# Designing a minibinder against LptC, one replacement at a time

The target is LptC, a lipopolysaccharide export system protein that helps carry lipopolysaccharide toward the outer membrane of Gram-negative bacteria.

Target sequence: MNRYIKWLVALAIGYALWSYWAAPHSGIQDSTDYQVVDGVHHSDQFMMTNLAPYAGEFRVLSKENYNLGREAELSPVDFALGWDRMADPAVYKQLSIRQSNRWYYWRYENAPPIPVNEISSQSANTHLIPATKAIAKQLAQIDQDNLIYLKGQLVEVKAQDGWTWRSSLSREDTGNGACELMLVEEVRVISKS

Starting design, a 63-residue minibinder: VLWEAGNGDFNSPIEYYEHLLMFLEDELEELREDPDSSEEDIEQTEEEIEIVIELLEEEIAKQ

A model of the two together, with the target as the first chain:
């Protein structure tokens, strides 16, 4: 076999392995059905403590998948969520919206479509932990612009080595940027647009 | 107008501006690599980066 053919085969194998590992898995890797013992959710790797119930109807302003690291094992996807006036397509579609590194970013061109403090207080980036494999599959099928219902718990996660990841509980923390970390127990698509 | 960071799990203005700066640097790289991007968009992003660097330096100086 000539040298270039060997190289092409090696690259194809490397790409296949990278694609399997790096490709968005619909939360399969992190979609362990958790068991509840004494009000605490358990898996082999993680213990989650409920901090507060969390439920609502939300516009999906943007969706970002994550595939690498411990955070992605728990939360394979973030939604930038809007509610109230930020759930209105006539409002949020006037913004440029991006997600990156577990954060959400927005910009307007000339004038904000609603007061800036309403943009900040009626939207949030949420890290989603699917409670079951079925929820993980539902979350993977949700797209930008969908109006959805979410129900679950804001949580604190601990690993055996002392690593922690804790949800924000304050909606007023707009200036410092606060993310919710949500164990999703129920999700429904209310409308696709 | 400037990009705003929506939220994060950070408790300090320094962490806020560090994340915003990382985002803007990635945007600038994408704009420079895209042959369809305008010089105005590139210049605006460069100006935003300079503003955020100044804000970050001001916050660091408070410590």
């Amino acid at each position: 076999m000539n040298r270039y053919i060997k190289w092409l085969v090696a690259l194809a194998i490397g790409y296949a392995l990278w694609s399997y590992w790096a490709a968005p898995h619909s939360g399969i890797q992190d979609s362990t059905d958790y068991q509840v013992v004494d009000g605490v959710h358990h898996s082999d790797q993680f213990m989650m403590t409920n901090l507060a119930p969390y439920a609502g109807e939300f516009r999906v302003l943007s969706k970002e998948n994550y595939n690498l690291g411990r955070e992605a094992e728990l939360s394979p996807v973030d939604f930038a969520l809007g509610w109230d006036r930020m759930a209105d397509p006539a409002v949020y579609k006037q913004l440029s919206i991006r997600q990156s590194n577990r954060w959400y970013y927005w910009r307007y061109e000339n004038a904000p479509p609603i007061p800036v403090n309403e943009i900040s207080s009626q939207s949030a980036n949420t890290h989603l932990i699917p409670a079951t494999k079925a929820i993980a599959k539902q979350l993977a099928q949700i797209d930008q612009d969908n109006l959805i219902y979410l129900k679950g718990q804001l949580v604190e996660v601990k690993a055996q080595d002392g690593w922690t990841w804790r949800s924000s509980l304050s909606r007023e923390d707009t200036g410092n940027g606060a993310c919710e970390l949500m164990l999703v127990e129920e999700v429904r698509v209310i409308s696709k647009s | 107008v400037l990009w705003e960071a929506g939220n994060g799990d950070f408790n300090s203005p320094i962490e806020y501006y560090e994340h915003l700066l990382m985002f803007l640097e990635d945007e600038l790289e994408e704009l420079r690599e895209d042959p369809d991007s305008s010089e105005e968009d590139i210049e605006q992003t460069e100006e935003e980066i300079e503003i955020v660097i100044e804000l970050l330096e001001e916050e660091i100086a408070k410590q």

Every structure and every change in binding described here was computed with a structure prediction model; none was measured in a lab.

## 1. Gly8→Lys with Asp26→Glu

Would Gly8→Lys plus Asp26→Glu, made in the starting design, be a step backward for this binder?

Result: No, a step forward; predicted binding is better, and this design becomes the template. Gly8, in the binder's first loop, pairs backbone to backbone with target Gly177. Lys8 loses that bond and only grazes Ser120, Asn176 and Gly177. On the first helix, Asp26 lightly touches target Ser100, while Glu26 hydrogen-bonds to it. Glu's extra length may help there, but the two replacements came together and can't be credited separately.

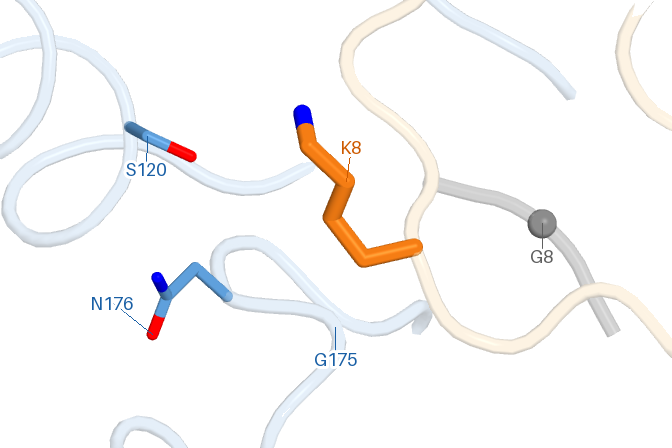
Close-up of Gly8→Lys with target residues Ser120, Gly175 and Asn176; the old side chain is gray, the new one orange and the target's residues blue. Dashes in these pictures mark polar contacts in a single prediction; a bond that most other predictions lack is treated as absent in the text.

## 2. Phe23→Tyr

Real talk, is Phe23→Tyr bad news for binding?

Result: Yes, predicted binding suffers badly, and the template stays as it was. Phe23 sits on the first helix, against target Arg98 and Tyr105. Tyr23 touches the same two residues, so the contacts don't explain the drop. The one chemical difference is an added hydroxyl, and perhaps this spot prefers a purely greasy ring.

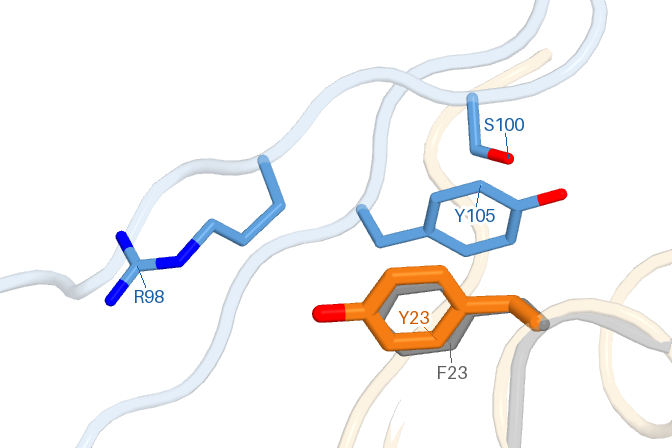
Close-up of Phe23→Tyr with target residues Arg98, Ser100 and Tyr105.

## 3. Glu4→Phe with Asp9→Glu

I'd welcome your opinion on whether Glu4→Phe plus Asp9→Glu pushes the affinity of the binder up or down.

Result: Down, and by a lot, according to the prediction; the template is unchanged. In the first loop, Glu4 pairs backbone to backbone with target Trp106 and lies against it, while Asp9 rests on target Ala178. With both replaced, the model can't place the binder reliably. That leaves no contacts to reason from, and no way to tell which replacement does the harm.

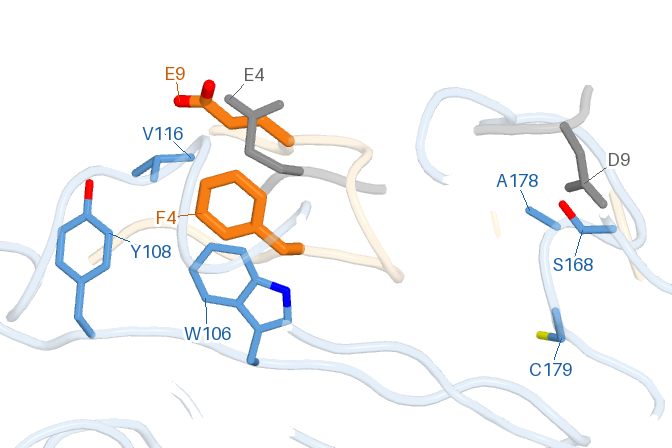
Close-up of Glu4→Phe and Asp9→Glu with target residues Trp106, Tyr108, Val116, Ser168, Ala178 and Cys179.

## 4. Val1→Ile, Lys8→Phe, Leu20→Ile and Glu26→Asp

Briefly: Val1→Ile, Lys8→Phe, Leu20→Ile, Glu26→Asp and binding?

Result: Impairs it, with a large predicted loss, so the template stands. Ile1 keeps Val1's contacts with target Tyr108 and Glu109 and adds Arg107. Ile20 still sits on Tyr105, and Asp26 trades its hydrogen bond to Ser100 for one to Asn101. Phe8 now lies on Trp103, while the binder shifts and Ala5, Asn7 and Phe10 all lose that same tryptophan. A bulky ring at position 8 may crowd them out, though any of the four could contribute.

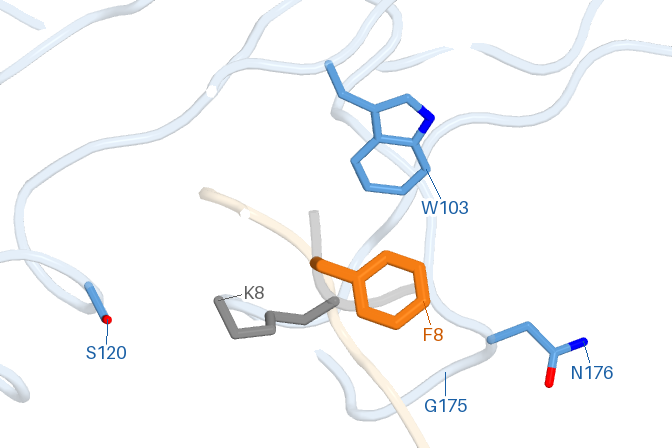
Close-up of Lys8→Phe with target residues Trp103, Ser120, Gly175 and Asn176.

## 5. Asn7→Phe with Phe23→His

Does Asn7→Phe plus Phe23→His reduce the binder's affinity for the target?

Result: Yes, affinity seems to decrease sharply in the prediction, and the template is kept. Asn7, in the first loop, lies against target Trp103, and its side chain hydrogen-bonds to the backbone of Tyr104. Phe23 covers Arg98 and Tyr105. The new design has no dependable modelled position. Phe7 can't make Asn7's side-chain hydrogen bond, which may matter, but the His23 replacement clouds the picture.

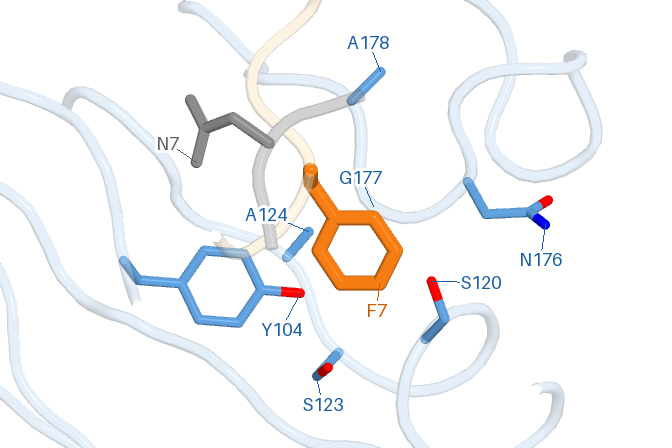
Close-up of Asn7→Phe with target residues Tyr104, Ser120, Ser123, Ala124, Asn176, Gly177 and Ala178.

## 6. Glu4→Leu, Asn7→Gln, Phe23→Ile and Glu26→Asp

Is the set Glu4→Leu, Asn7→Gln, Phe23→Ile and Glu26→Asp deleterious to binding of the target?

Result: Yes, deleterious, and strongly so by prediction; the template remains. The four template residues meet target Trp106, Trp103 with the Tyr104 backbone, Arg98 with Tyr105, and Ser100, in that order. The model finds no trustworthy placement for the replacements. One plausible contributor is the loss of Phe23's aromatic ring, but nothing here isolates it.

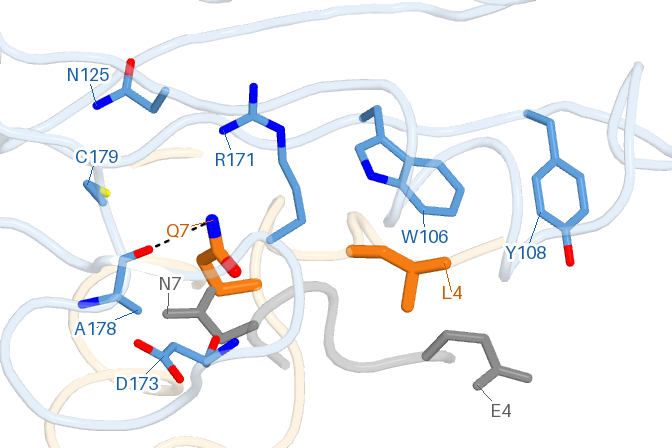
Close-up of Asn7→Gln and Glu4→Leu with target residues Trp106, Tyr108, Asn125, Arg171, Asp173, Ala178 and Cys179.

## 7. Trp3→Phe with Glu4→His

Would Trp3→Phe plus Glu4→His be a step backward for this binder?

Result: Yes, predicted binding worsens, and the template holds. Trp3, in the first loop, spans target Ser96, Arg98, Tyr105, Trp106 and Arg107, and Phe3 reaches the same five. His4 also keeps Glu4's backbone pairing and contact with Trp106. The contact list therefore doesn't explain the loss. Phe's smaller ring may cover this broad patch less fully, but His4 could be responsible instead.

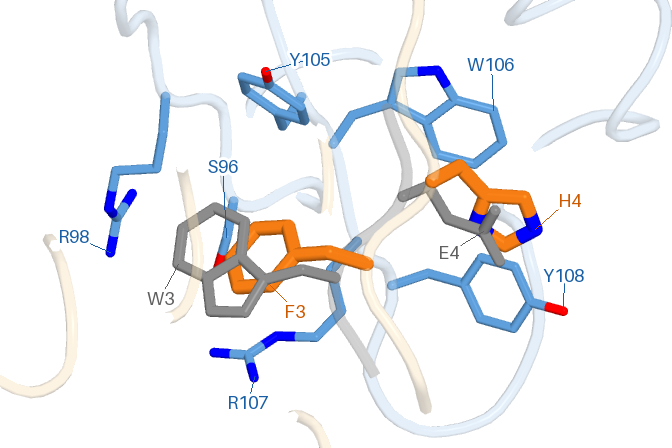
Close-up of Trp3→Phe and Glu4→His with target residues Ser96, Arg98, Tyr105, Trp106, Arg107 and Tyr108.

## 8. Glu4→Ile

Real talk, is Glu4→Ile bad news for binding?

Result: No, good news: predicted binding rises, and this design is the new template. Ile4 keeps the backbone pairing with target Trp106 and still lies against its side chain. Elsewhere, Phe10 gains contact with target Leu17, and Glu54 on the second helix forms a salt bridge with target Lys6. A greasy side chain probably suits Trp106 better than a charged one.

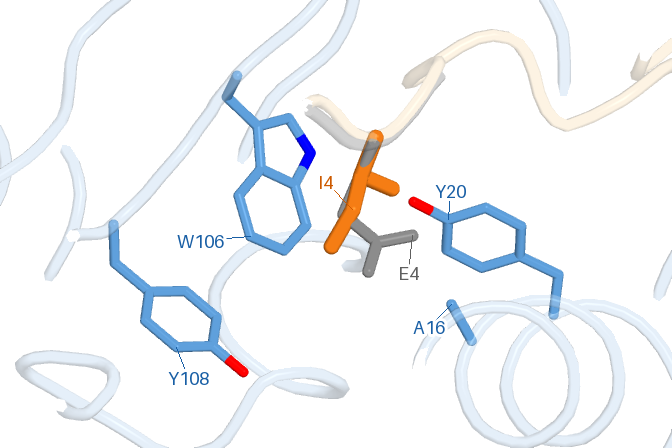
Close-up of Glu4→Ile with target residues Ala16, Tyr20, Trp106 and Tyr108.

## 9. Ile4→Val with His19→Asp

I'd welcome your opinion on whether Ile4→Val plus His19→Asp pushes the affinity of the binder up or down.

Result: Down, with a large predicted drop; the template is retained. Val4 preserves both of Ile4's interactions with target Trp106. On the first helix, His19 touches Trp103 and bonds through its backbone to Tyr105; Asp19 still touches Trp103 and hydrogen-bonds to Tyr105. The binder shifts, however, and Ala5 and Asn7 lose Trp103. Asp lacks His's aromatic ring, a possible cause, but Val4 can't be cleared.

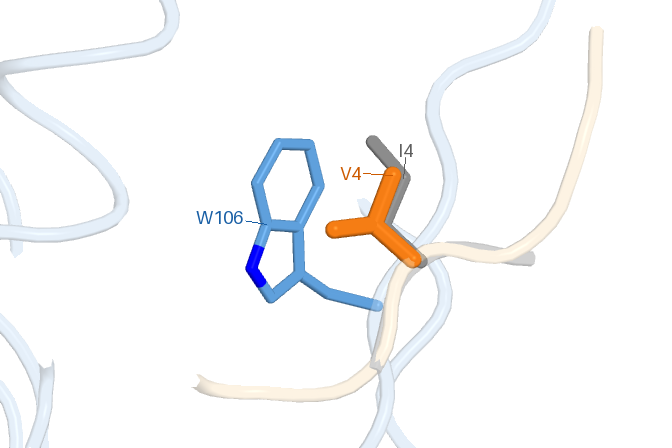
Close-up of Ile4→Val with target residue Trp106.

## 10. Ser38→Thr

Briefly: Ser38→Thr and binding?

Result: No real effect is predicted, and the template stays in place. Position 38 lies in the loop between the two helices and has no steady contact with the target before or after. Lys8 loses target Tyr20 and Tyr16 loses Leu17, evidently at little cost. A small change away from the interface would be expected to matter little.

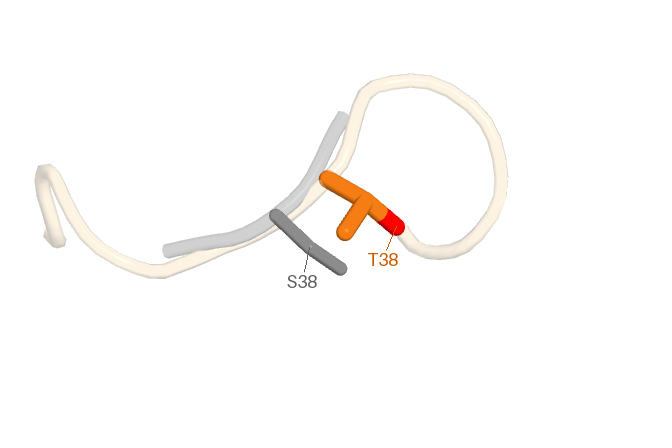
Close-up of Ser38→Thr, with no target residue close enough to be drawn.

## 11. His19→Ile

Does His19→Ile reduce the binder's affinity for the target?

Result: Yes, affinity seems to decrease in the prediction, and the template is not replaced. Ile19 still lies against target Trp103 but loses the backbone hydrogen bond to Tyr105. Asn7's side chain gains a bond to the backbone of Arg102, which doesn't make up the difference. His is both aromatic and polar; Ile is neither, and that may be why it fits less well.

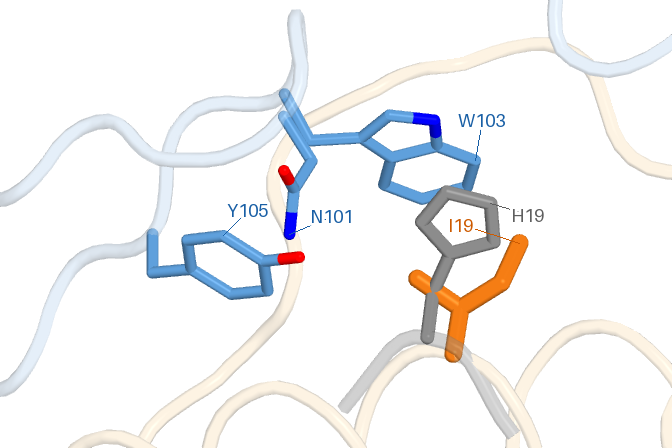
Close-up of His19→Ile with target residues Asn101, Trp103 and Tyr105.

## 12. Asn11→Lys with Met22→Ala

Is Asn11→Lys plus Met22→Ala deleterious to binding of the target?

Result: No; it is advantageous by prediction, and this design becomes the template. Position 11, in the first loop, has no steady target contact with either residue. On the first helix, Met22 rests on target Asn101, which Ala22 hardly reaches. Lys8 gains Ser120, but Leu2, Phe10 and Pro13 lose Val9, Leu17 and Trp21. The contacts don't account for the gain, and the pair can't be split.

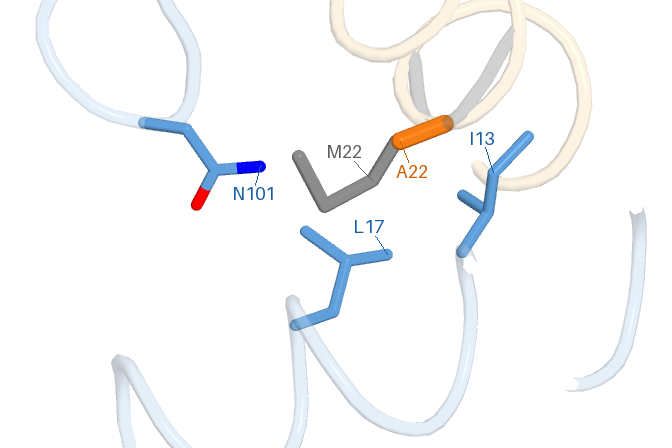
Close-up of Met22→Ala with target residues Ile13, Leu17 and Asn101.

## 13. Asn7→Asp with Glu54→Ala

Would Asn7→Asp plus Glu54→Ala be a step backward for this binder?

Result: Yes, predicted binding worsens, so the template carries on. Asp7 touches target Trp103 and Cys179 just as Asn7 does. Glu54 has no steady contact in this template, and neither does Ala54. The binder shifts, and Glu26 gains a hydrogen bond to Asn101. Asp7's negative charge may be less welcome than a neutral amide, though Ala54 is not ruled out.

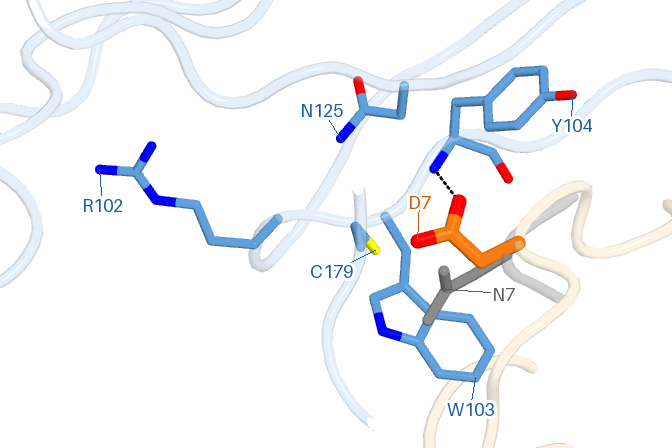
Close-up of Asn7→Asp with target residues Arg102, Trp103, Tyr104, Asn125 and Cys179.

## 14. Ile4→Thr with Asn7→Met

Real talk, is Ile4→Thr plus Asn7→Met bad news for binding?

Result: Yes, predicted binding suffers heavily, and the template is untouched. Thr4 keeps the backbone pairing and the contact with target Trp106. Met7 keeps Trp103 and Cys179 and adds Ala178. The binder shifts all the same. Thr is smaller and more polar than Ile, so it may suit Trp106 less, but Met7 shares the suspicion.

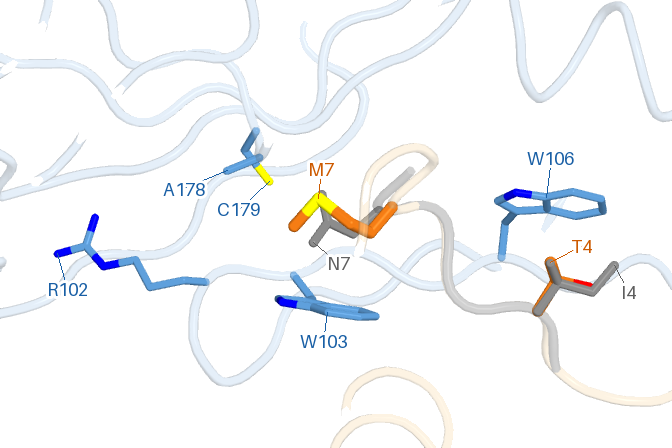
Close-up of Asn7→Met and Ile4→Thr with target residues Arg102, Trp103, Trp106, Ala178 and Cys179.

## 15. Glu25→Tyr, Glu30→Arg, Asp34→Ser and Gln44→Glu

I'd welcome your opinion on whether Glu25→Tyr, Glu30→Arg, Asp34→Ser and Gln44→Glu together push the affinity of the binder up or down.

Result: Up, by prediction, and this design replaces the template. None of the four original residues has a steady target contact. Tyr25 and Ser34 make none either, while Arg30 comes near target Arg98 and Glu44 near target Glu109, both pairings of like charge. Those should not help, so the contacts leave the gain unexplained.

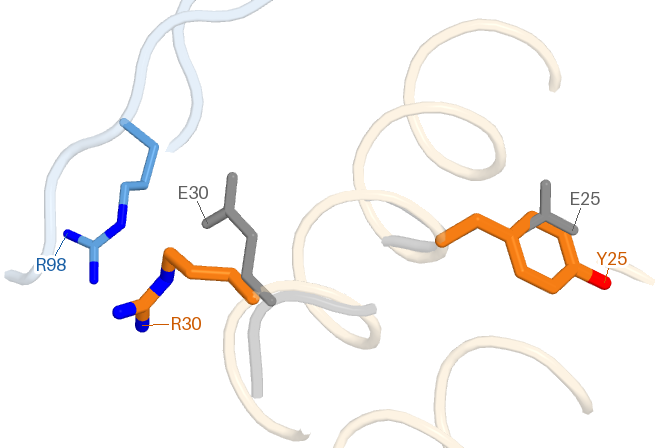
Close-up of Glu30→Arg and Glu25→Tyr with target residue Arg98.

## What this target wants from a binder

The design from the fifteenth trial is the overall best, with predicted binding far better than the start and a confidently modelled interface.

Final design: VLWIAGNKDFKSPIEYYEHLLAFLYEELERLRESPDSSEEDIEETEEEIEIVIELLEEEIAKQ

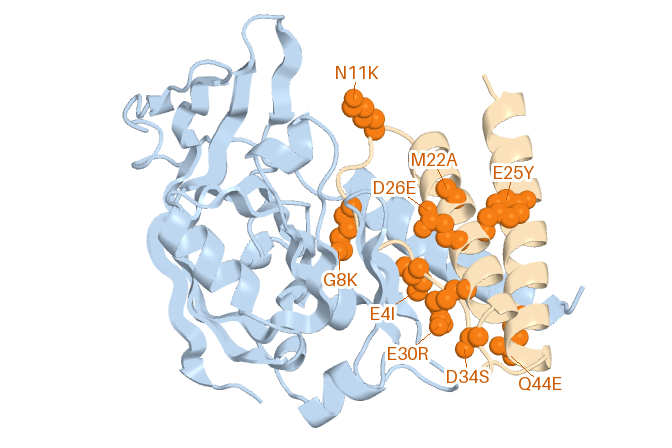
The whole final complex, with the target pale blue, the binder pale orange and the side chains that differ from the start shown as orange spheres.

The predictions favor a binder that covers the target's aromatic strand, Trp103 to Trp106, with its first loop and first helix. Position 4 does best with Ile against Trp106: it beats Glu on its own, while Val and Thr lose in mixed designs. Position 23 wants Phe, since Tyr alone costs a great deal, and His and Ile appear only in failing combinations. Position 19 favors His over Ile.

Other lessons are softer. Trp3 covers a wide patch, and its only substitute, Phe, was tested alongside another replacement. Asn7 looks worth keeping: Phe, Gln, Asp and Met all accompany losses, though never alone. Lys8 and Glu26 arrived together in a better design, and Glu26's hydrogen bond to Ser100 persists in the final one. Glu27 and Glu54, never improved upon, form salt bridges with Arg98 and Lys6, so acids suit those basic spots.

What to avoid, on these predictions, is altering the aromatic contacts at position 23 or putting polar or charged side chains against Trp106. Matching contacts are no guarantee either: several designs keep theirs and still fall.